The target is 2-amino-4-hydroxy-6-hydroxymethyldihydropteridine diphosphokinase from Armatimonadota, possibly a single domain of it, and the binder is a 63-residue minibinder.

Target sequence: MATAYLGLGSNLGDRQSHIIAAIRRLTAPTLTIADVSSIYETEPVGRTPEPVPMYLNCVIRVRTEMSPQELLSHAQSVERAGGRLPTFRWGPRTIDVDVLLYDDLMISTDTLTIPHPRLKERAFVLVPLAELDADLVLPDGSSVSALLEAPHVRSQAIRRLGPVDLALDSVLAGGE
Starting binder sequence: MMISDFAIRYGKEMIKNGSKEEIREVLPFSKEQVEIFKKEAEKYPSDYRALEEVYNALKKRVQ

Backbone model:
Amino acid sequence: MATAYLGLGSNLGDRQSHIIAAIRRLTAPTLTIADVSSIYETEPVGRTPEPVPMYLNCVIRVRTEMSPQELLSHAQSVERAGGRLPTFRWGPRTIDVDVLLYDDLMISTDTLTIPHPRLKERAFVLVPLAELDADLVLPDGSSVSALLEAPHVRSQAIRRLGPVDLALDSVLAGGE
Amino acid sequence: MMISDFAIRYGKEMIKNGSKEEIREVLPFSKEQVEIFKKEAEKYPSDYRALEEVYNALKKRVQ
């Protein structure tokens, strides 16, 4: 049984609904959702042929029996289930699911890098990670709270929208 | 999630499996991301580095 962190992001269509659907699809006999961060809104840094909406992001903590590679494959299957809206060929999917951390492992293969190679520089990852565990320390000894104090991270625009309401559909589906 | 993630992911796919014609199509987009993230390199040094590596590899495929 391992603890892992996944990043979820969407900038197409009903972005919150895509995040909620992905969290539900990630649930499996071998994977349970242990915690869900608030949803955060950020600007899309970079340039696209057509303007894209602001990103919504959150981070989840999971407990899983899946190996790191199995977890990556599972995340990719959830991305595929979310589908694509008509966009440019190299553009965003309706949902993206990234493997951020897996226990204290450091992995670097052709297909998988853990910790996620860019997480230490991204407020939209570090802020929700700190929300889930304010004392989180990365495998290389870096403190998430200390990384958040770096000027280049502090300068990133990020807005908290609020918690993910998973209980609403659970209440409706339960009907009990 | 950032535009750099899509540029890196698709660029790597094209380096591995793309035709020269497909690569020529994505090159301007890839170059534009490198230039944008070069200006942002103090904030996003790992993104800039990854984008530059991808762009250079794509460019090499069509030389």

Every structure, contact and outcome described here was computed by a model; none was measured in an experiment.

The first variant carried two replacements: methionine in place of Tyr10 and histidine in place of Lys43. Tyr10, on the binder's first helix, hydrogen-bonded to the target's Arg89 and packed against its Trp90. Lys43, on the second helix, made only slight contact with the target's Glu121, His152, Ser155 and Gln156. The pair is expected to leave affinity about where it was, so the starting binder remained the working design. Met10 kept the packing on Trp90 but lost the hydrogen bond, while His43 packed on His152 and hydrogen-bonded to Ser155. A polar contact lost at one position and gained at the other may have roughly cancelled out.

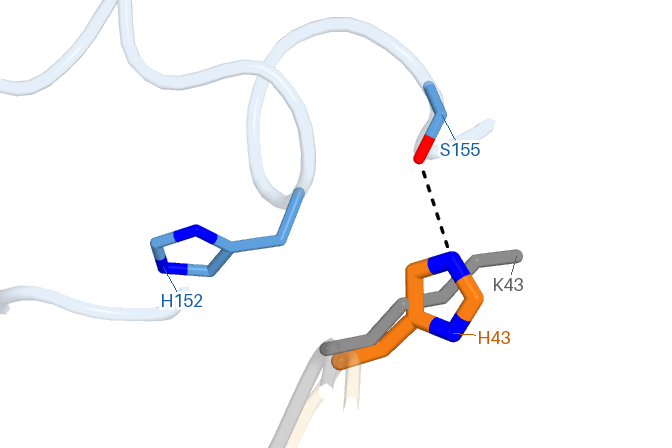
Histidine (orange) in place of the binder's Lys43 (gray), with the target's His152 and Ser155 in blue. In every panel, a dashed line is a polar contact in that particular model; some don't hold up in repeat predictions, and the text doesn't count them.

The next variant put phenylalanine in place of Met1, in the loop that opens the binder. Met1 packed on Tyr55 and Asp96 of the target, and its backbone hydrogen-bonded to Asn57. This replacement is expected to enhance affinity, and it was carried forward. Phe1 kept those contacts and also packed on Gly7, Leu8, Gly9, Val97 and Asp98, all on target strands. The likely reason is that the bulkier aromatic ring covers more of this surface.

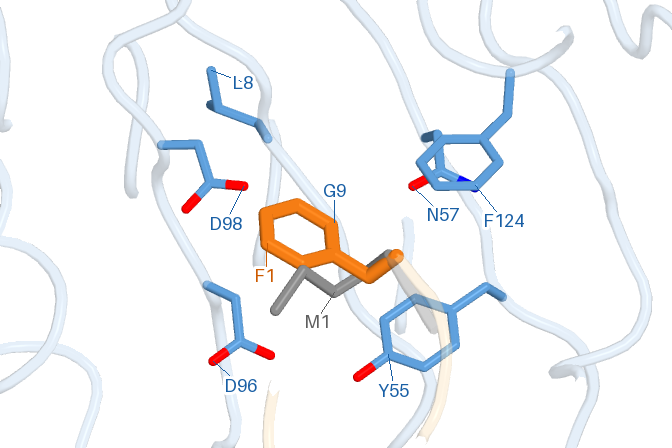
Phenylalanine in place of Met1, with the target's Leu8, Gly9, Tyr55, Asn57, Asp96, Asp98 and Phe124.

Histidine in place of Tyr44 came next. Tyr44 sits in the loop between the binder's second and third helices, where it packed on the target's Val45 and Gln156. The change is expected to enhance affinity, and His44 joined the working design. Yet His44 packed on Gln156 alone, and elsewhere the binder's Arg9 lost its salt bridge with the target's Asp96. The listed contacts shrank, so they don't explain the gain.

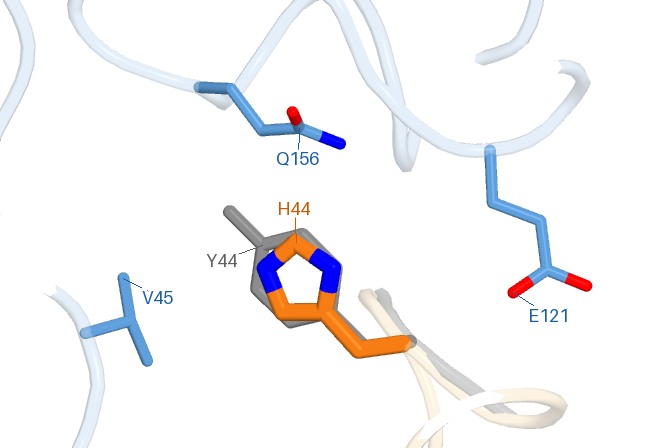
Histidine in place of Tyr44, with the target's Val45, Glu121 and Gln156.

Two replacements were then made together: tyrosine in place of Phe6 and tryptophan in place of His44. Phe6, on the first helix, packed on the target's Tyr55, Gly91, Pro92 and Asp96; His44 touched Gln156. Together they are expected to enhance affinity, and both were kept. Tyr6 held all of Phe6's packing and added hydrogen bonds to Tyr55 and Asp96. Trp44 packed on Val45, Arg122 and Gln156. An aromatic side chain that can also hydrogen-bond plausibly suits position 6, and a large one position 44, but the two were never tested apart, so neither can claim the gain.

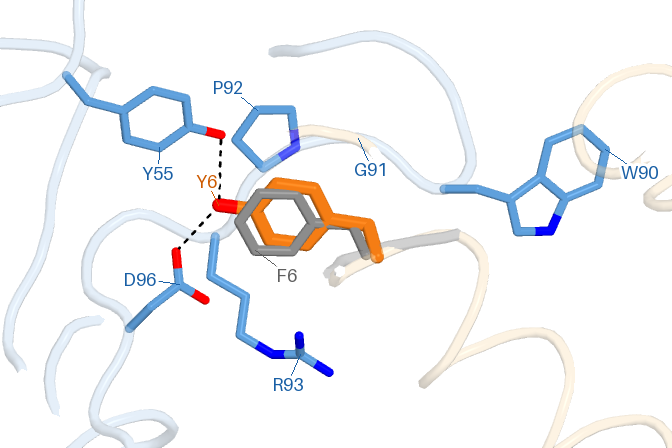
Tyrosine in place of Phe6, with the target's Tyr55, Trp90, Gly91, Pro92, Arg93 and Asp96.

Another double variant placed valine at Ile3 and serine at Glu25. Ile3, on the first helix, packed on Val45, Gly46 and Thr48 in a target loop and shared a backbone-to-backbone hydrogen bond with Val45. Glu25, on the second helix, formed a salt bridge with Arg89 and packed on Trp90. The pair is expected to reduce affinity, and neither replacement was kept. Val3 preserved every contact of Ile3, whereas Ser25 made no lasting contact with the target. The short, uncharged serine is the likelier culprit, though the valine can't be cleared.

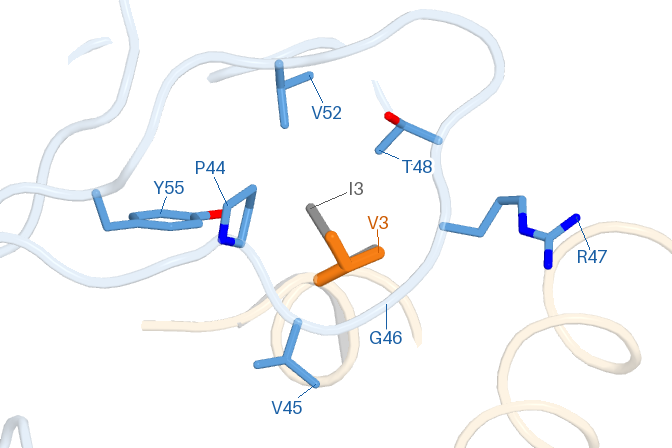
Valine in place of Ile3, with the target's Pro44, Val45, Gly46, Arg47, Thr48, Val52 and Tyr55.

Proline was next placed at two positions of the first helix, Ile3 and Glu13. Ile3 had the contacts just described; Glu13 had no steady contact with the target. This variant is expected to reduce affinity severely, and the working design stood. Pro3 still packed on Val45 and Gly46, and reached Pro44 and Tyr55, but the backbone hydrogen bond with Val45 was gone, as was Tyr6's with Tyr55. Proline generally fits poorly within a helix, which may be the cause, but the two prolines can't be told apart.

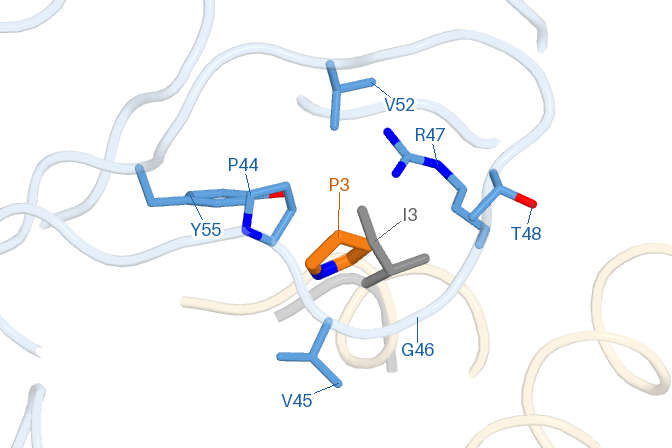
Proline in place of Ile3, with the target's Pro44, Val45, Gly46, Arg47, Thr48, Val52 and Tyr55.

One variant returned methionine to position 1, in place of Phe1, with Tyr6 and Trp44 still present. Phe1 packed across Gly7, Leu8, Gly9, Tyr55, Asp96, Val97 and Asp98, with its backbone hydrogen-bonded to Asn57. The reversal is expected to reduce affinity by a wide margin, and Phe1 stayed. Met1 packed only on Tyr55, Asp96 and Asp98, and the hydrogen bond to Asn57 disappeared. Tyr6 also lost its contacts with Tyr55. As before, the aromatic ring seems to fill this site better than methionine's slimmer chain.

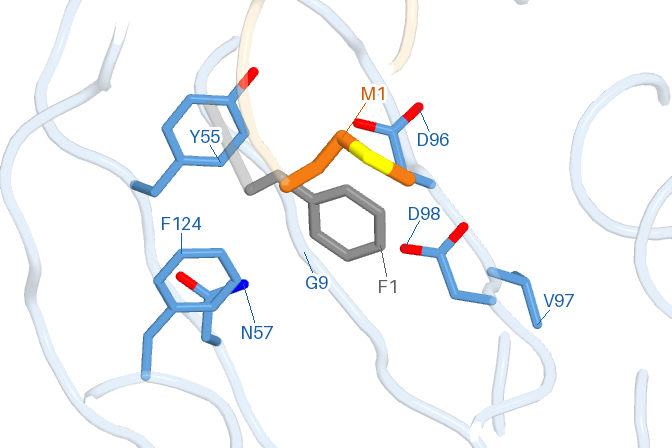
Methionine in place of Phe1, with the target's Gly9, Tyr55, Asn57, Asp96, Val97, Asp98 and Phe124.

Tyrosine in place of Met2 and glutamine in place of Asp5 were tried together. Met2, in the opening loop, packed on the target's Val45, Arg122 and Phe124. Asp5, on the first helix, formed salt bridges with Arg118 and Arg122. The combination is expected to reduce affinity drastically, and it was dropped. The model could not place this variant reliably, so there are no new contacts to interpret. Losing the negative charge beside two arginines is a reasonable suspect, but this pair alone can't settle it.

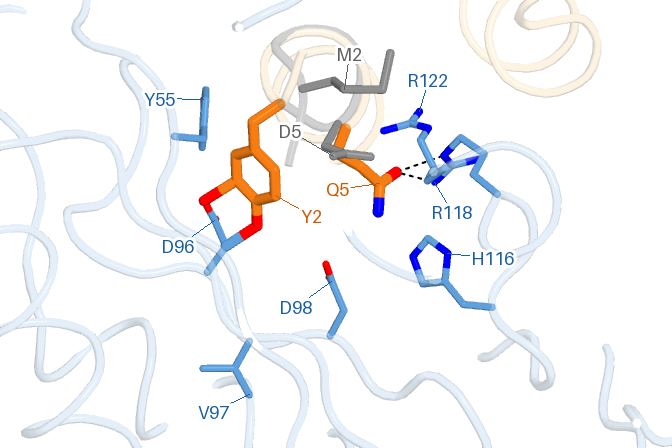
Tyrosine in place of Met2 and glutamine in place of Asp5, with the target's Tyr55, Asp96, Val97, Asp98, His116, Arg118 and Arg122.

A further pair swapped methionine for Glu32 and asparagine for Asp47. Glu32, on the second helix, packed on the target's Arg47. Asp47, on the third, packed on Arg118 and formed salt bridges with Arg118 and Arg122, despite lying near the like-charged Glu121. Affinity is expected to fall steeply, so both acids were retained. No dependable pose emerged. Each replacement removed a negative charge near target arginines, which may be what hurt, but the share of each is unknown.

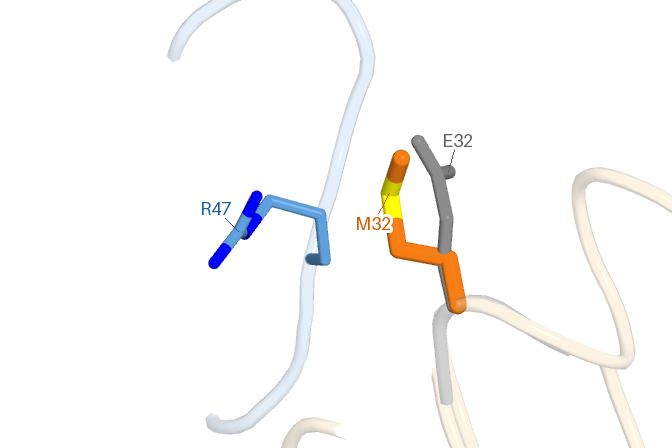
Methionine in place of Glu32, laid onto the earlier design's pose, with the target's Arg47.

At position 37, on the second helix, glutamate took the place of Phe37, which packed on Val45 and Gly46 in the target's loop. The replacement is expected to reduce affinity greatly, and phenylalanine was kept. The model gave no trustworthy position for the variant. A charged side chain is probably a poor substitute for a ring resting against valine and glycine.

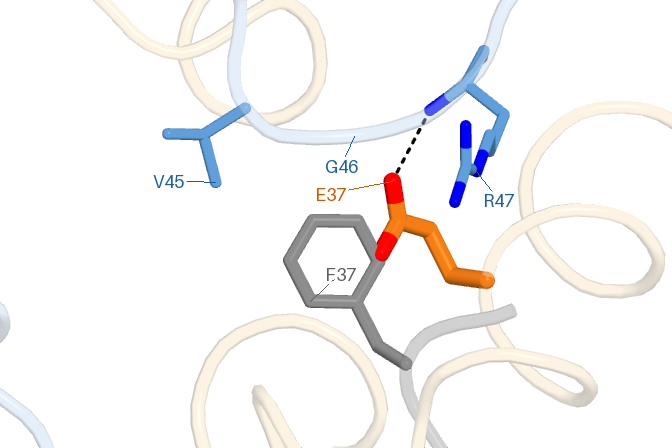
Glutamate in place of Phe37, with the target's Val45, Gly46 and Arg47.

Arginine in place of Gln33 also tested the second helix. Gln33 packed on the target's Arg47 and its side chain hydrogen-bonded to that residue's backbone. Here too a large loss of affinity is expected, and Gln33 remained. Arg33 left Arg47 and made only slight contact with Trp90, while Ile3 lost its packing and backbone hydrogen bond with Val45. Repulsion between two positively charged arginines is the probable reason.

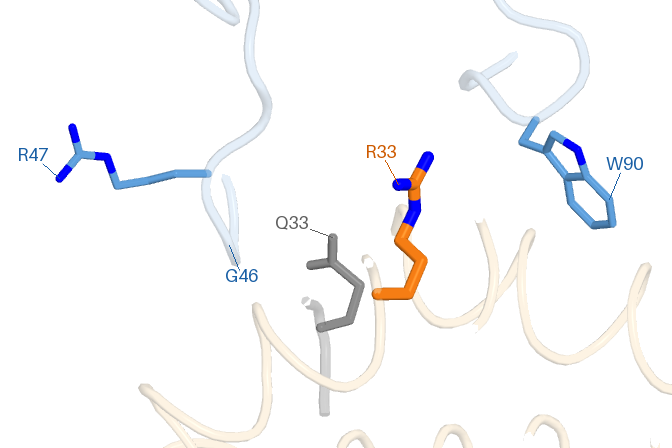
Arginine in place of Gln33, with the target's Gly46, Arg47 and Trp90.

Glutamine in place of Asp5 was then examined alone, against the same salt bridges with Arg118 and Arg122. By itself it is expected to reduce affinity heavily, and Asp5 was retained. Gln5 hydrogen-bonded to Asp98, His116 and Arg118, so it did not lack partners. Being neutral, though, it could not form a salt bridge with either arginine, and the new hydrogen bonds apparently did not compensate.

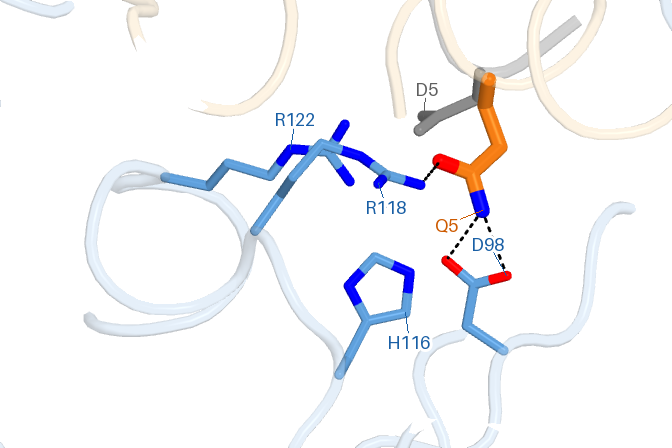
Glutamine in place of Asp5, with the target's Asp98, His116, Arg118 and Arg122.

Isoleucine in place of Pro45 altered the start of the third helix, where the proline packed on the target's Glu121. Affinity is expected to drop sharply, and the proline stayed. The variant had no reliable pose, and one modest contact with Glu121 does not explain so large a loss.

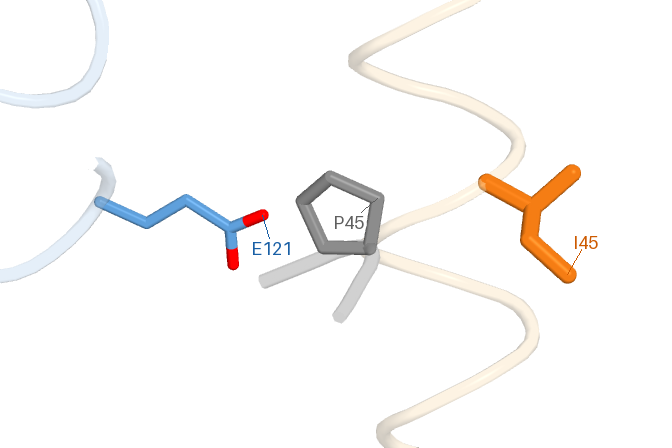
Isoleucine in place of Pro45, laid onto the earlier design's pose, with the target's Glu121.

Two conservative replacements followed: glutamine for Glu25 and glutamate for Asp47. Glu25 had its salt bridge with Arg89 and its packing on Trp90; Asp47 had its salt bridges with Arg118 and Arg122. The pair is expected to reduce affinity, though less severely than many others, and neither was adopted. Gln25 still packed on Trp90 and hydrogen-bonded to Arg89, and Glu47 kept both salt bridges. The lost charge at position 25 may matter, but the contacts changed little and don't separate the two effects.

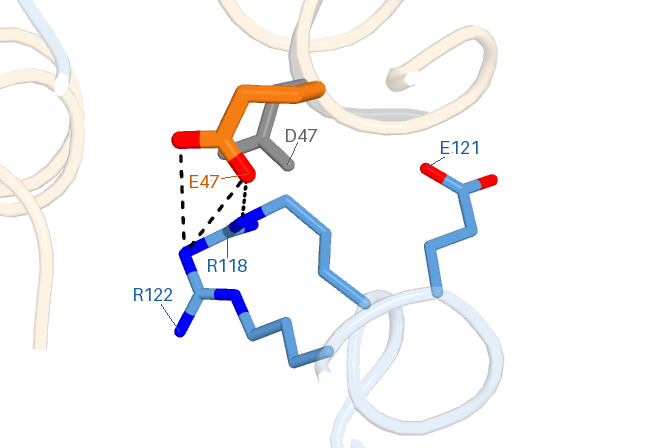
Glutamate in place of Asp47, with the target's Arg118, Glu121 and Arg122.

Leucine in place of Phe37 offered a greasy alternative at the site facing Val45 and Gly46. It is nonetheless expected to reduce affinity substantially, and Phe37 was kept. Leu37 made only faint contact with Val45, and Trp44 lost its packing on Arg122. Leucine is smaller and lacks a ring, so it probably fills the space less well.

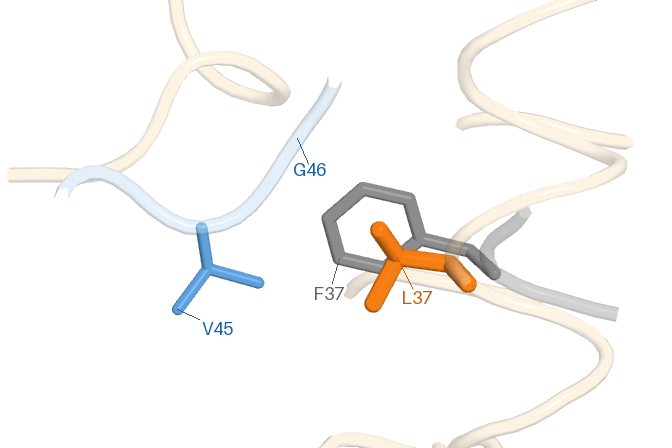
Leucine in place of Phe37, with the target's Val45 and Gly46.

The same exchange, leucine for phenylalanine, was made at Phe29, which packed from the second helix on the target's Phe88 and Trp90. It too is expected to reduce affinity profoundly, and it was rejected. The model found no dependable pose. The probable reason is the loss of an aromatic ring facing two aromatic target residues.

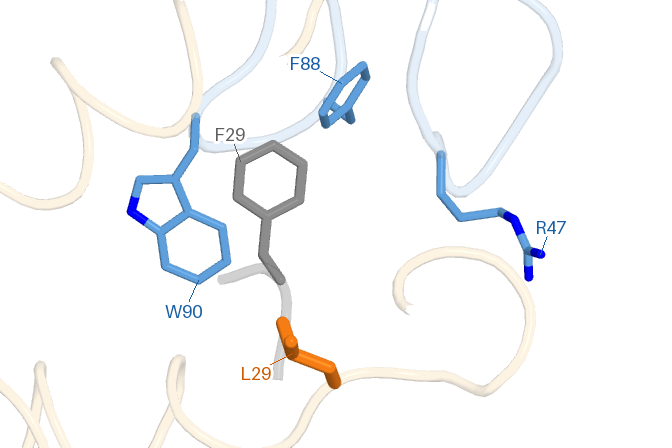
Leucine in place of Phe29, laid onto the earlier design's pose, with the target's Arg47, Phe88 and Trp90.

Tyrosine in place of Asp5 put a large aromatic side chain where the aspartate held Arg118 and Arg122. A very large reduction in affinity is expected, and the replacement was not carried forward. The variant could not be placed with confidence. Like glutamine, tyrosine normally carries no charge, so it could not replace the aspartate's salt bridges.

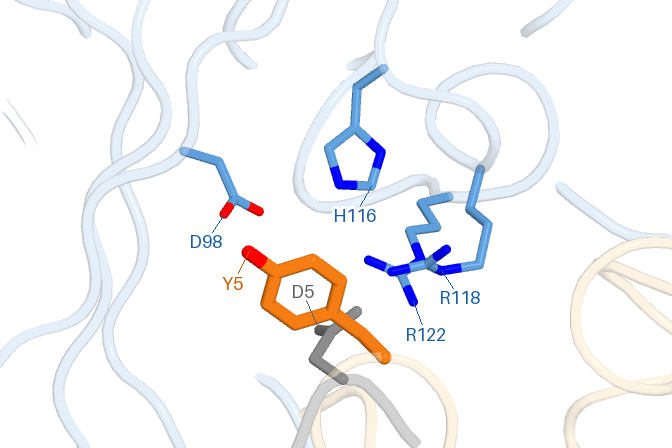
Tyrosine in place of Asp5, laid onto the earlier design's pose, with the target's Asp98, His116, Arg118 and Arg122.

The best design overall was therefore the one carrying Phe1, Tyr6 and Trp44, with a confidently predicted interface and a much higher expected affinity than the starting binder.

Final binder sequence: FMISDYAIRYGKEMIKNGSKEEIREVLPFSKEQVEIFKKEAEKWPSDYRALEEVYNALKKRVQ

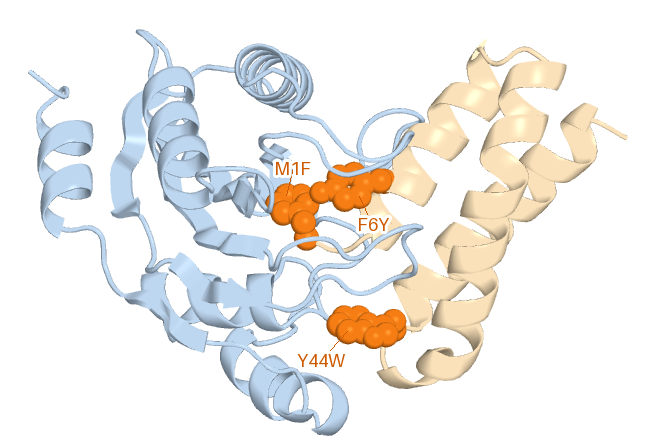
The whole final complex, with the target in pale blue, the binder in pale orange, and the side chains that differ from the start as orange spheres.

Taken together, the predictions favor a binder that offers this target aromatic rings at a few positions and negative charge at others. Position 1 wants phenylalanine over methionine, a preference seen in both directions, against the strands around Gly7 to Gly9 and Asp96 to Asp98. Positions 29 and 37 want phenylalanine too: leucine failed at both in the model, and glutamate failed at 37. Tyrosine at 6 and tryptophan at 44 look favorable, but they arrived together.

Position 5 calls for aspartate facing Arg118 and Arg122, since neither neutral replacement was predicted to be tolerated. Acids at 25, 32 and 47 also sit beside target arginines and are best kept, though they were changed only in pairs. Near Arg47, position 33 favors the neutral, polar glutamine and should not be given a positive charge. Proline at 45 is worth keeping, even without a clear reason. Prolines within the first helix are best avoided, with the caution that two were introduced at once. Positions 10 and 43 appear more forgiving, again judged only as a pair.